Tuning a nanobody against D-aminoacyl-tRNA deacylase

The target is a D-aminoacyl-tRNA deacylase from the fish group Percomorphaceae, possibly just one domain of the protein.

Target sequence: MYDFRSTSHVCTTLCWSLTWNSNKTDSCLLQARTVIQQCSHAKIKLKPAVDGADAQWAEVGQGLVVYVCFFHGATEDVTNEMANTLMTTRLFRKHSGHCVSLLDLPGSILFVPQDSLLGKPAPNRRMQYKGGCELWWGAQLFSSLVSACRELMTGSAKCTNAGVKVEHGLYGRKQEIALNSVEPQSVLLEF

The binder is a 125-residue nanobody, with both chains numbered sequentially rather than by an antibody scheme.

Starting nanobody: QVQLVESGGGSVQAGGSLRLSCAASGQISSIDYMGWFRQAPGKEREGVAALDLNNGKTYYADSVKGRFTVSLDNAKNTVYLQMNSLKPEDTALYYCAALDLDAPSPDGLPNQFYWGQGTQVTVSA

Predicted structure:
């Protein structure tokens, strides 16, 4: 999918998407699906409030929210590819008109496990949710993805100096999320 | 605090069998899954087999289905991996793992995994 703003300001995302799509001629190898949104602030509830204790939230400022699911057959290699793509693609337009990556913004990122991304409409007008990996394996892939992103941030002095971070929900659980965005620019990325 | 101790690794010729054991101790009542991962030199770690401790269902990687069997001895809190019809491609460091889906990681990793030290399996042609 193209993310058009203007031809003079189109980041390298178009070239990457075309290269990626040409490599997907083996259609049985879809490993992961993400929807990404730009945000000014986002948080996900990790634990509800209980008697005498406040709810626990993971929270990020400016950056990305990434909804993610993994398909049966996904390997740990895909999480490194996902991390590199999410962190280094020039998604953010500066006032100067130049596009920068999350690492160069710099920005934070919130990962949200989202099994509903497996969904497709069926002929009987019901949703089908098929092809997902087992919870055991999906939890490991999700953990590997978060770790890979943290490694990339740790390698960036700009990110470290700004105090940006990788936050995430709990894999396998439905969780409350709040997102604030002026222009989310929702993008589907498949791996 | 869960501790996992693997044993049973070794060298075997192709077509042979090995049985790996993983003894669990500590606060094991909250563990949802136990199972096995492996990592060959220069390759990524991959899931091999798992057992859902709540309902007894088992899961296998396609590459080992029909050859490997995971099982549990409840009395000893020990998970086994019976590996039959071994191939050179099965050569790897095998890790026992336990997963608690409800425990957030202390340092922001999702879901608490506990890992054993690993036991080497080598299958010669």

The site centers on a helical stretch of the target from L135 to R150, together with nearby H168, Y171 and R173. The nanobody approaches it with its three binding loops, CDR1 to CDR3, and part of its framework. All structures and binding effects here are computed, and none has been measured.

Each mutant is built on the working design, the best so far, and compared with it. Mutations always refer to the nanobody.

1. What do L99I, L101F and F113Y do to CDR3? Result: they are predicted to be very harmful. The original L99 and F113 lie against target W136 and A139, while L101 meets target L135 and R173. The mutant has no reliable placement on the target. Even these conservative swaps alter branching, bulk and polarity, which may upset a close fit.

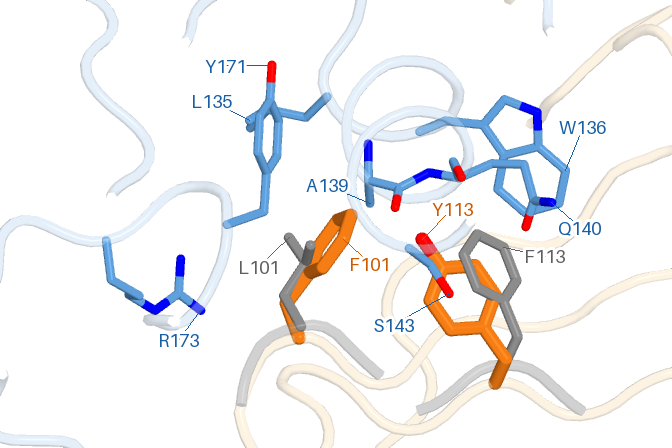
F113Y and L101F overlaid on the earlier pose near target L135, W136, Q140 and R173, with old side chains gray, new ones orange and target residues blue. Here and below, any dashes link polar atoms that lie close in one sampled model; the text follows the consensus of the predictions, so the two can differ.

2. How does CDR3 take A97G, G108R and F113S? Result: the modelled interface deteriorates sharply, leaving no dependable pose. A97 has no steady contact, but the G108 backbone hydrogen-bonds to target R150 and H168. Arginine there could restrict the backbone and bring positive charge near R150, while serine gives up the ring of F113. Either could contribute.

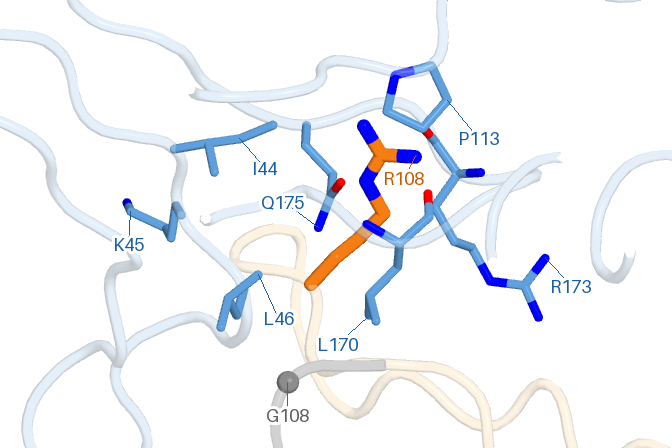
G108R overlaid on the earlier pose near target K45, L46, L170 and R173.

3. What about G35R alone, in CDR1? Result: this mutant is predicted to bind more weakly. G35 only grazes target W136, and with arginine the binding position becomes uncertain. A long, charged side chain probably fits poorly so close to the tryptophan ring.

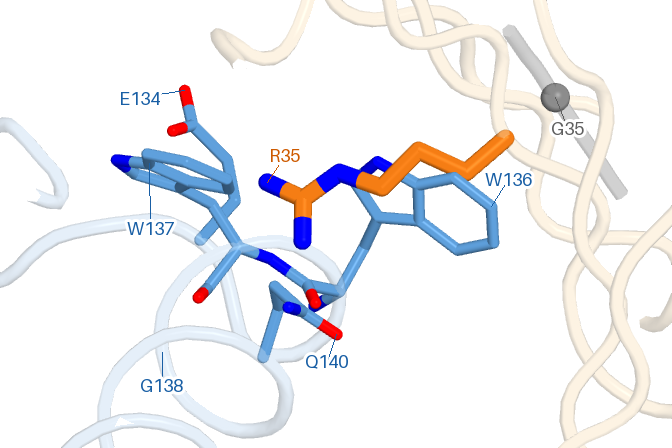
G35R overlaid on the earlier pose near target E134, W136 and W137.

4. What follows from P106E in CDR3? Result: the mutation is predicted to be strongly beneficial, and it enters the working design. Neither proline nor glutamate makes steady contact with the target. Elsewhere, binder E44 gains contact with target T75, and binder N111 with target L170. Removing proline's backbone constraint may let the loop settle differently, though the contacts do not directly explain so large a gain.

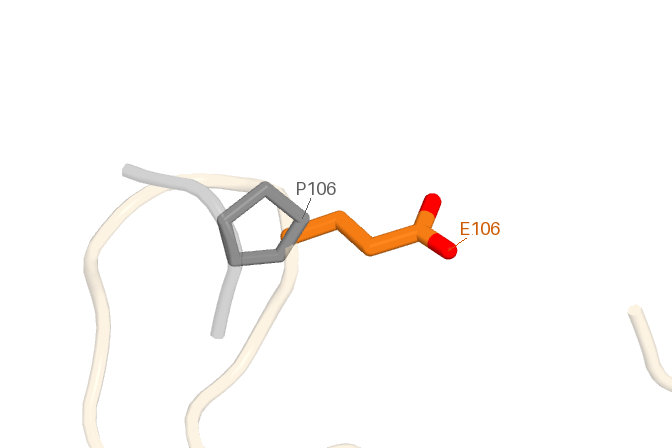
P106E, with no target residue close enough to be drawn.

5. How do A50K in CDR2 and L101P and P110L in CDR3 fare? Result: predicted binding is much weaker, with no settled pose. A50 rests on target W136, and L101 on target R173. P110 nestles among target F142, S143, V146 and H168, and its backbone hydrogen-bonds to S143. Lysine may crowd the tryptophan, while adding one proline and removing another could reshape CDR3.

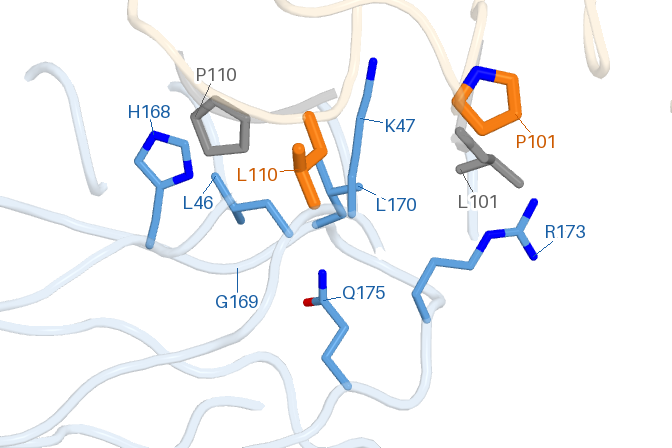
P110L and L101P overlaid on the earlier pose near target L46, H168, L170 and R173.

6. What happens with Y59F in CDR2, plus P110L and F113Y? Result: the combination is predicted to be highly deleterious. Beforehand, Y59 touches target E134, P110 sits by target F142 and V146, and F113 covers target A139 and Q140. The mutant cannot be placed with confidence. Losing proline's compact ring is a plausible cause, but the hydroxyls removed at 59 and added at 113 may matter too.

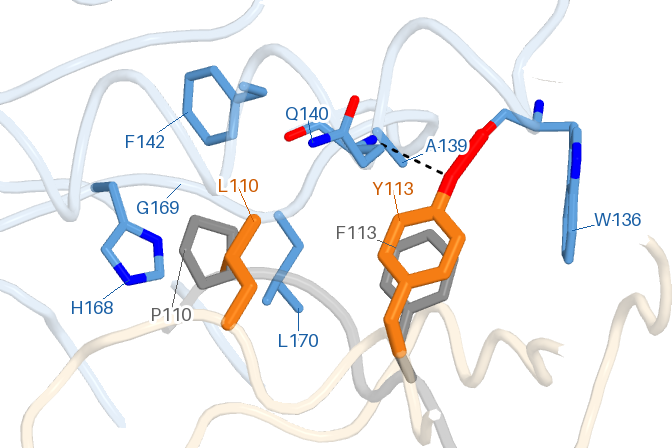
P110L and F113Y with target W136, A139, Q140, F142 and H168.

7. Where do Y33P in CDR1 and D102R and F113L in CDR3 lead? Result: the modelled interface deteriorates badly and has no trustworthy geometry. Y33 contacts target L135 and W136, and D102 forms a salt bridge with target R173. Reversing that charge would be expected to turn attraction into repulsion, although the other two mutations also remove aromatic rings from the interface.

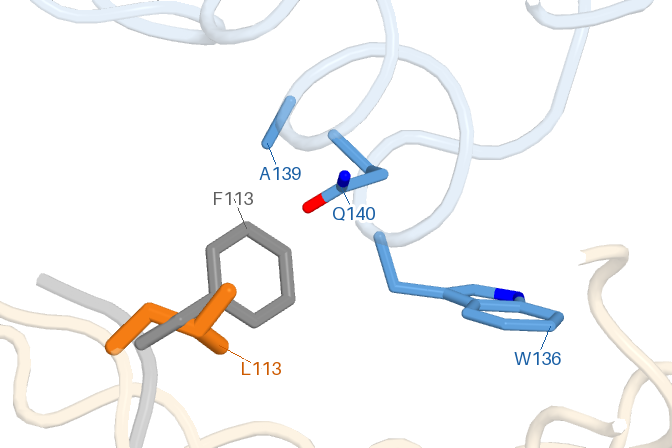
F113L overlaid on the earlier pose beside target W136, A139 and Q140.

8. What is the effect of Y33I with the CDR3 mutations A103G and P104V? Result: this mutant is predicted to bind more tightly and becomes the working design. I33 keeps tyrosine's contacts with target L135 and W136, so an aromatic ring seems unnecessary there. G103, like alanine, just brushes target L170, while residue 104 shifts from L170 to target H168. Binder D32 gains a salt bridge to target R173, and binder L109 reaches target V146. In exchange, binder E44 lets go of target T75, and binder L99 of target A139. A more pliable CDR3 may help, but no single mutation can take the credit.

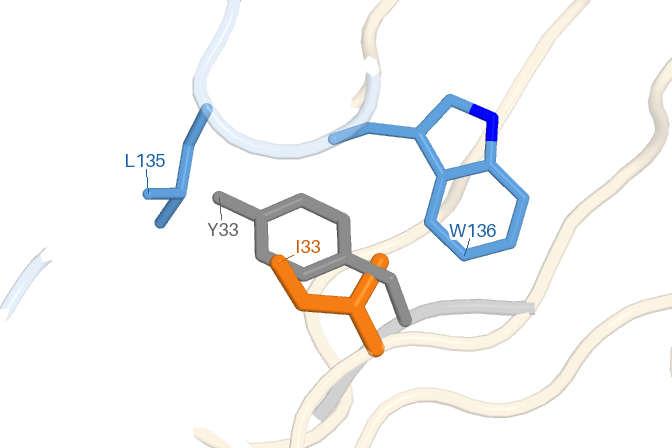
Y33I beside target L135 and W136.

9. How does CDR3 respond to D102Y, N111Q and F113M? Result: a large loss of affinity is predicted, and the pose is unresolved. Tyrosine cannot reproduce the salt bridge from D102 to target R173. N111 lies against target Y171 and hydrogen-bonds to its backbone, an arrangement that the longer glutamine may miss. Methionine also replaces the flat ring facing target W136.

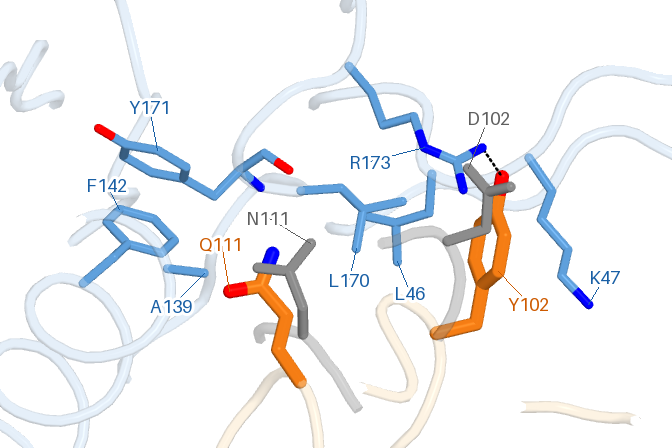
N111Q and D102Y with target L170, Y171 and R173.

10. What comes of L101F, G108N and F113Y, all in CDR3? Result: together they are predicted to be very harmful, with no clear binding arrangement. The working design uses L101 against target L135 and R173, and the G108 backbone to bond with target R150 and H168. L101F and F113Y also appear in mutant 1, which casts suspicion on their added bulk without clearing G108N.

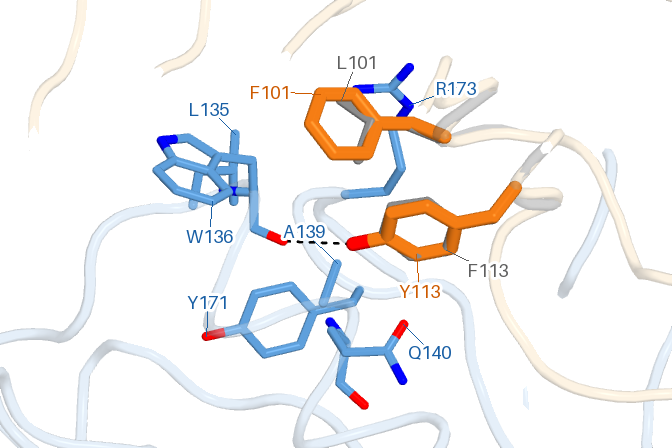
L101F and F113Y with target L135, W136, Q140 and R173.

11. What about G35T in CDR1, joined by L99G and F113R? Result: the mutant is predicted to bind far more weakly. All three original residues border target W136, G35 only lightly, and the new set yields no convincing pose. Deleting leucine's side chain and replacing phenylalanine with a charge probably strips away much of the tryptophan's nonpolar cover.

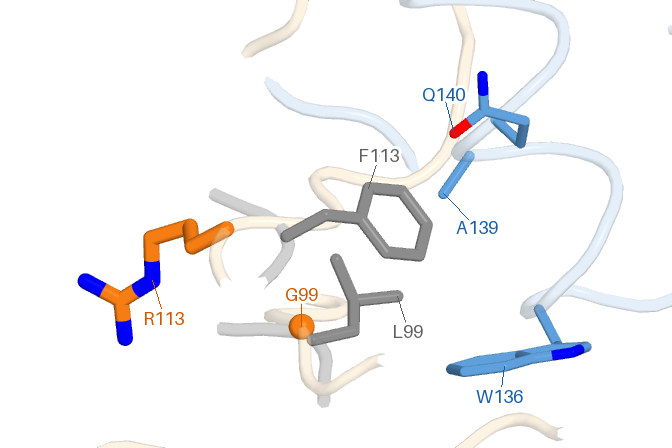
F113R and L99G overlaid on the earlier pose near target W136, A139 and Q140.

12. How do L101P, L109F and P110R play out in CDR3? Result: the modelled interface deteriorates severely, and its placement is uncertain. L101 normally meets target L135 and R173, L109 lies along target V146 and S147, and P110 occupies the patch by target F142. Larger side chains at 109 and 110 may not fit against the helix, and proline at 101 could distort the loop.

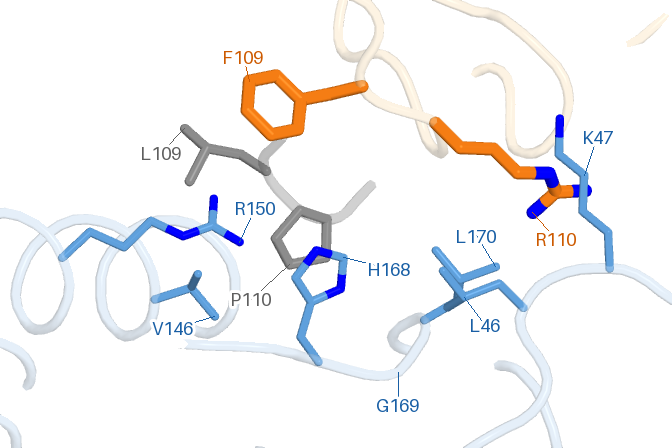
P110R and L109F overlaid on the earlier pose near target V146, R150 and H168.

13. What do I28T and I33L in CDR1 do alongside V104I? Result: they are predicted to be helpful, and all three pass into the working design. Residue 28 has no steady contact in either form, and L33 retains target L135 and W136. Where V104 meets only target H168, I104 also reaches target L46 and L170, suggesting that its extra carbon fills nonpolar space. Binder W36 gains a backbone hydrogen bond to target W136, and binder Y59 adds contact with target L135. The individual contributions cannot be separated.

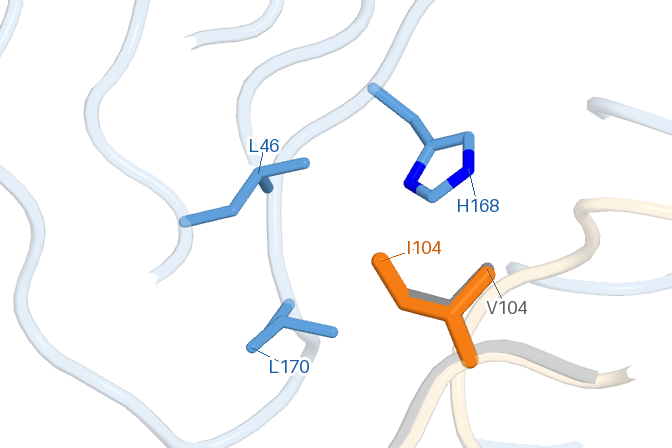
V104I with target L46, H168 and L170.

14. What happens with M34R in CDR1 and G103M and N111R in CDR3? Result: the set is predicted to be strongly deleterious, with no firm pose. M34 and G103 only skim target W136 and L170, respectively. N111 touches target L170 and Y171 and bonds to the latter's backbone. Arginine may be too long to keep that bond, and M34R could disturb the nanobody's own core, into which this position usually points.

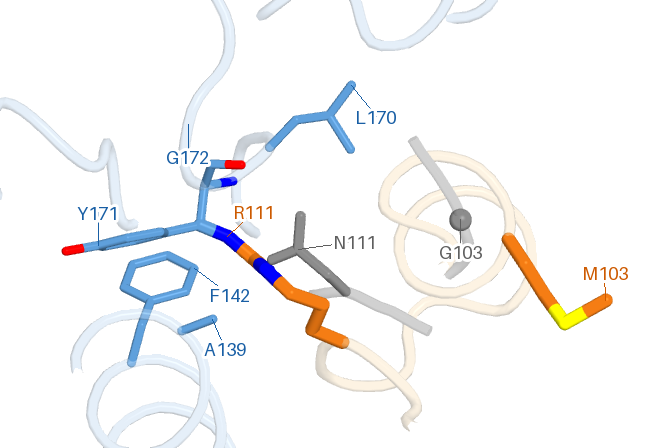
N111R and G103M with target F142, L170 and Y171.

15. What does Y59W alone do in CDR2? Result: it is predicted to be about neutral, so the working design keeps tyrosine. Y59 contacts target E134 and L135, whereas W59 keeps E134 and trades L135 for target W136 and W137. The larger ring appears to exchange one nonpolar contact surface for another of similar value.

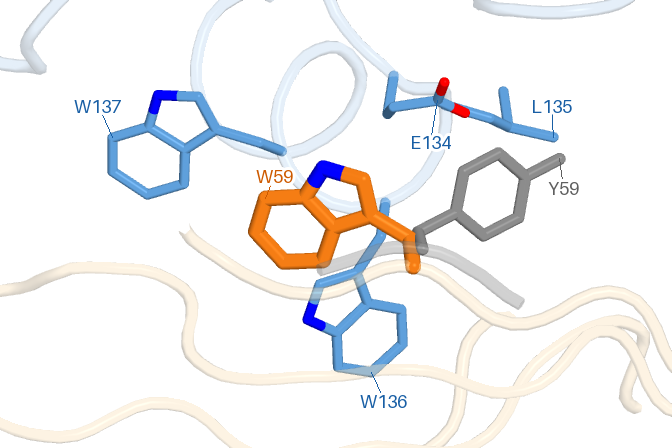
Y59W with target E134, L135, W136 and W137.

16. How does L33I fare with N54E and N55D in CDR2? Result: the modelled interface deteriorates, and the mutant is set aside. I33 still touches target L135 and W136, while residues 54 and 55 have no steady contact before or after. However, the backbone hydrogen bonds from binder W36 to target W136 and from binder P110 to target S143 disappear, as does binder Y59's contact with target L135. The W36 and Y59 contacts arrived with L33 in mutant 13, hinting that leucine fits better, though the added negative charges could also be responsible.

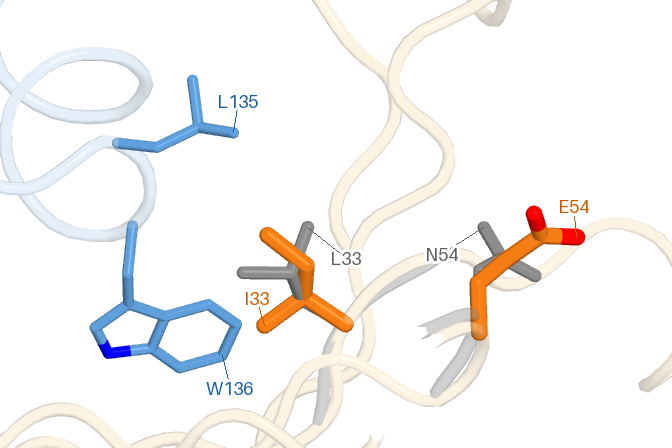
L33I and N54E, with target L135 and W136 drawn.

The best design overall is mutant 13, which differs from the start by I28T, Y33L, A103G, P104I and P106E. Its interface is modelled with confidence, and it is predicted to bind much more tightly than the starting nanobody.

Final nanobody: QVQLVESGGGSVQAGGSLRLSCAASGQTSSIDLMGWFRQAPGKEREGVAALDLNNGKTYYADSVKGRFTVSLDNAKNTVYLQMNSLKPEDTALYYCAALDLDGISEDGLPNQFYWGQGTQVTVSA

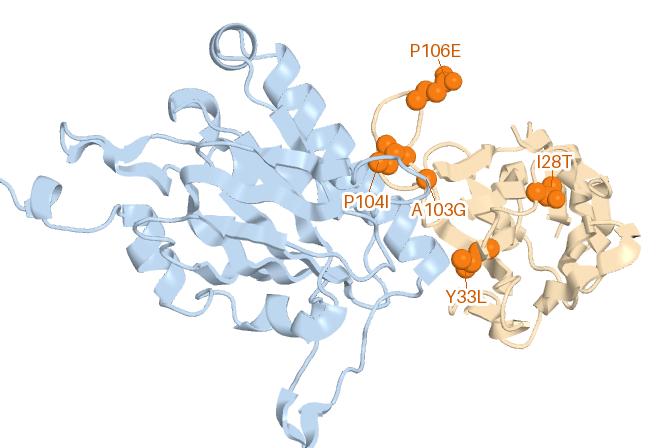
The final complex, with the target pale blue, the binder pale orange and side chains that differ from the start shown as orange spheres.

What does this target want from a binder? The predictions favor a close, nonpolar cover for target W136, supplied by binder L33, F37, A50, A97, L99 and F113. Binder 35 seems best left small, while 59 accepts tyrosine or tryptophan. Along the target helix, they favor L109 and the compact P110, with the backbone of binder D107 and G108 bonding to target R150. An aliphatic side chain at binder 104, isoleucine in the best design, suits target L46, H168 and L170.

The favored polar partners are acidic D32 and D102 for target R173, and the short amide of N111 for the backbone of target Y171. Glutamate is preferred to proline at binder 106, despite making no steady contact.

The predictions argue against arginine at binder 35 and, more tentatively, against added charge around target W136, loss of the acid at 102, or replacement of L101, G108, P110, N111 or F113. Those latter changes appear only in combinations, so the cost of each alone remains unknown.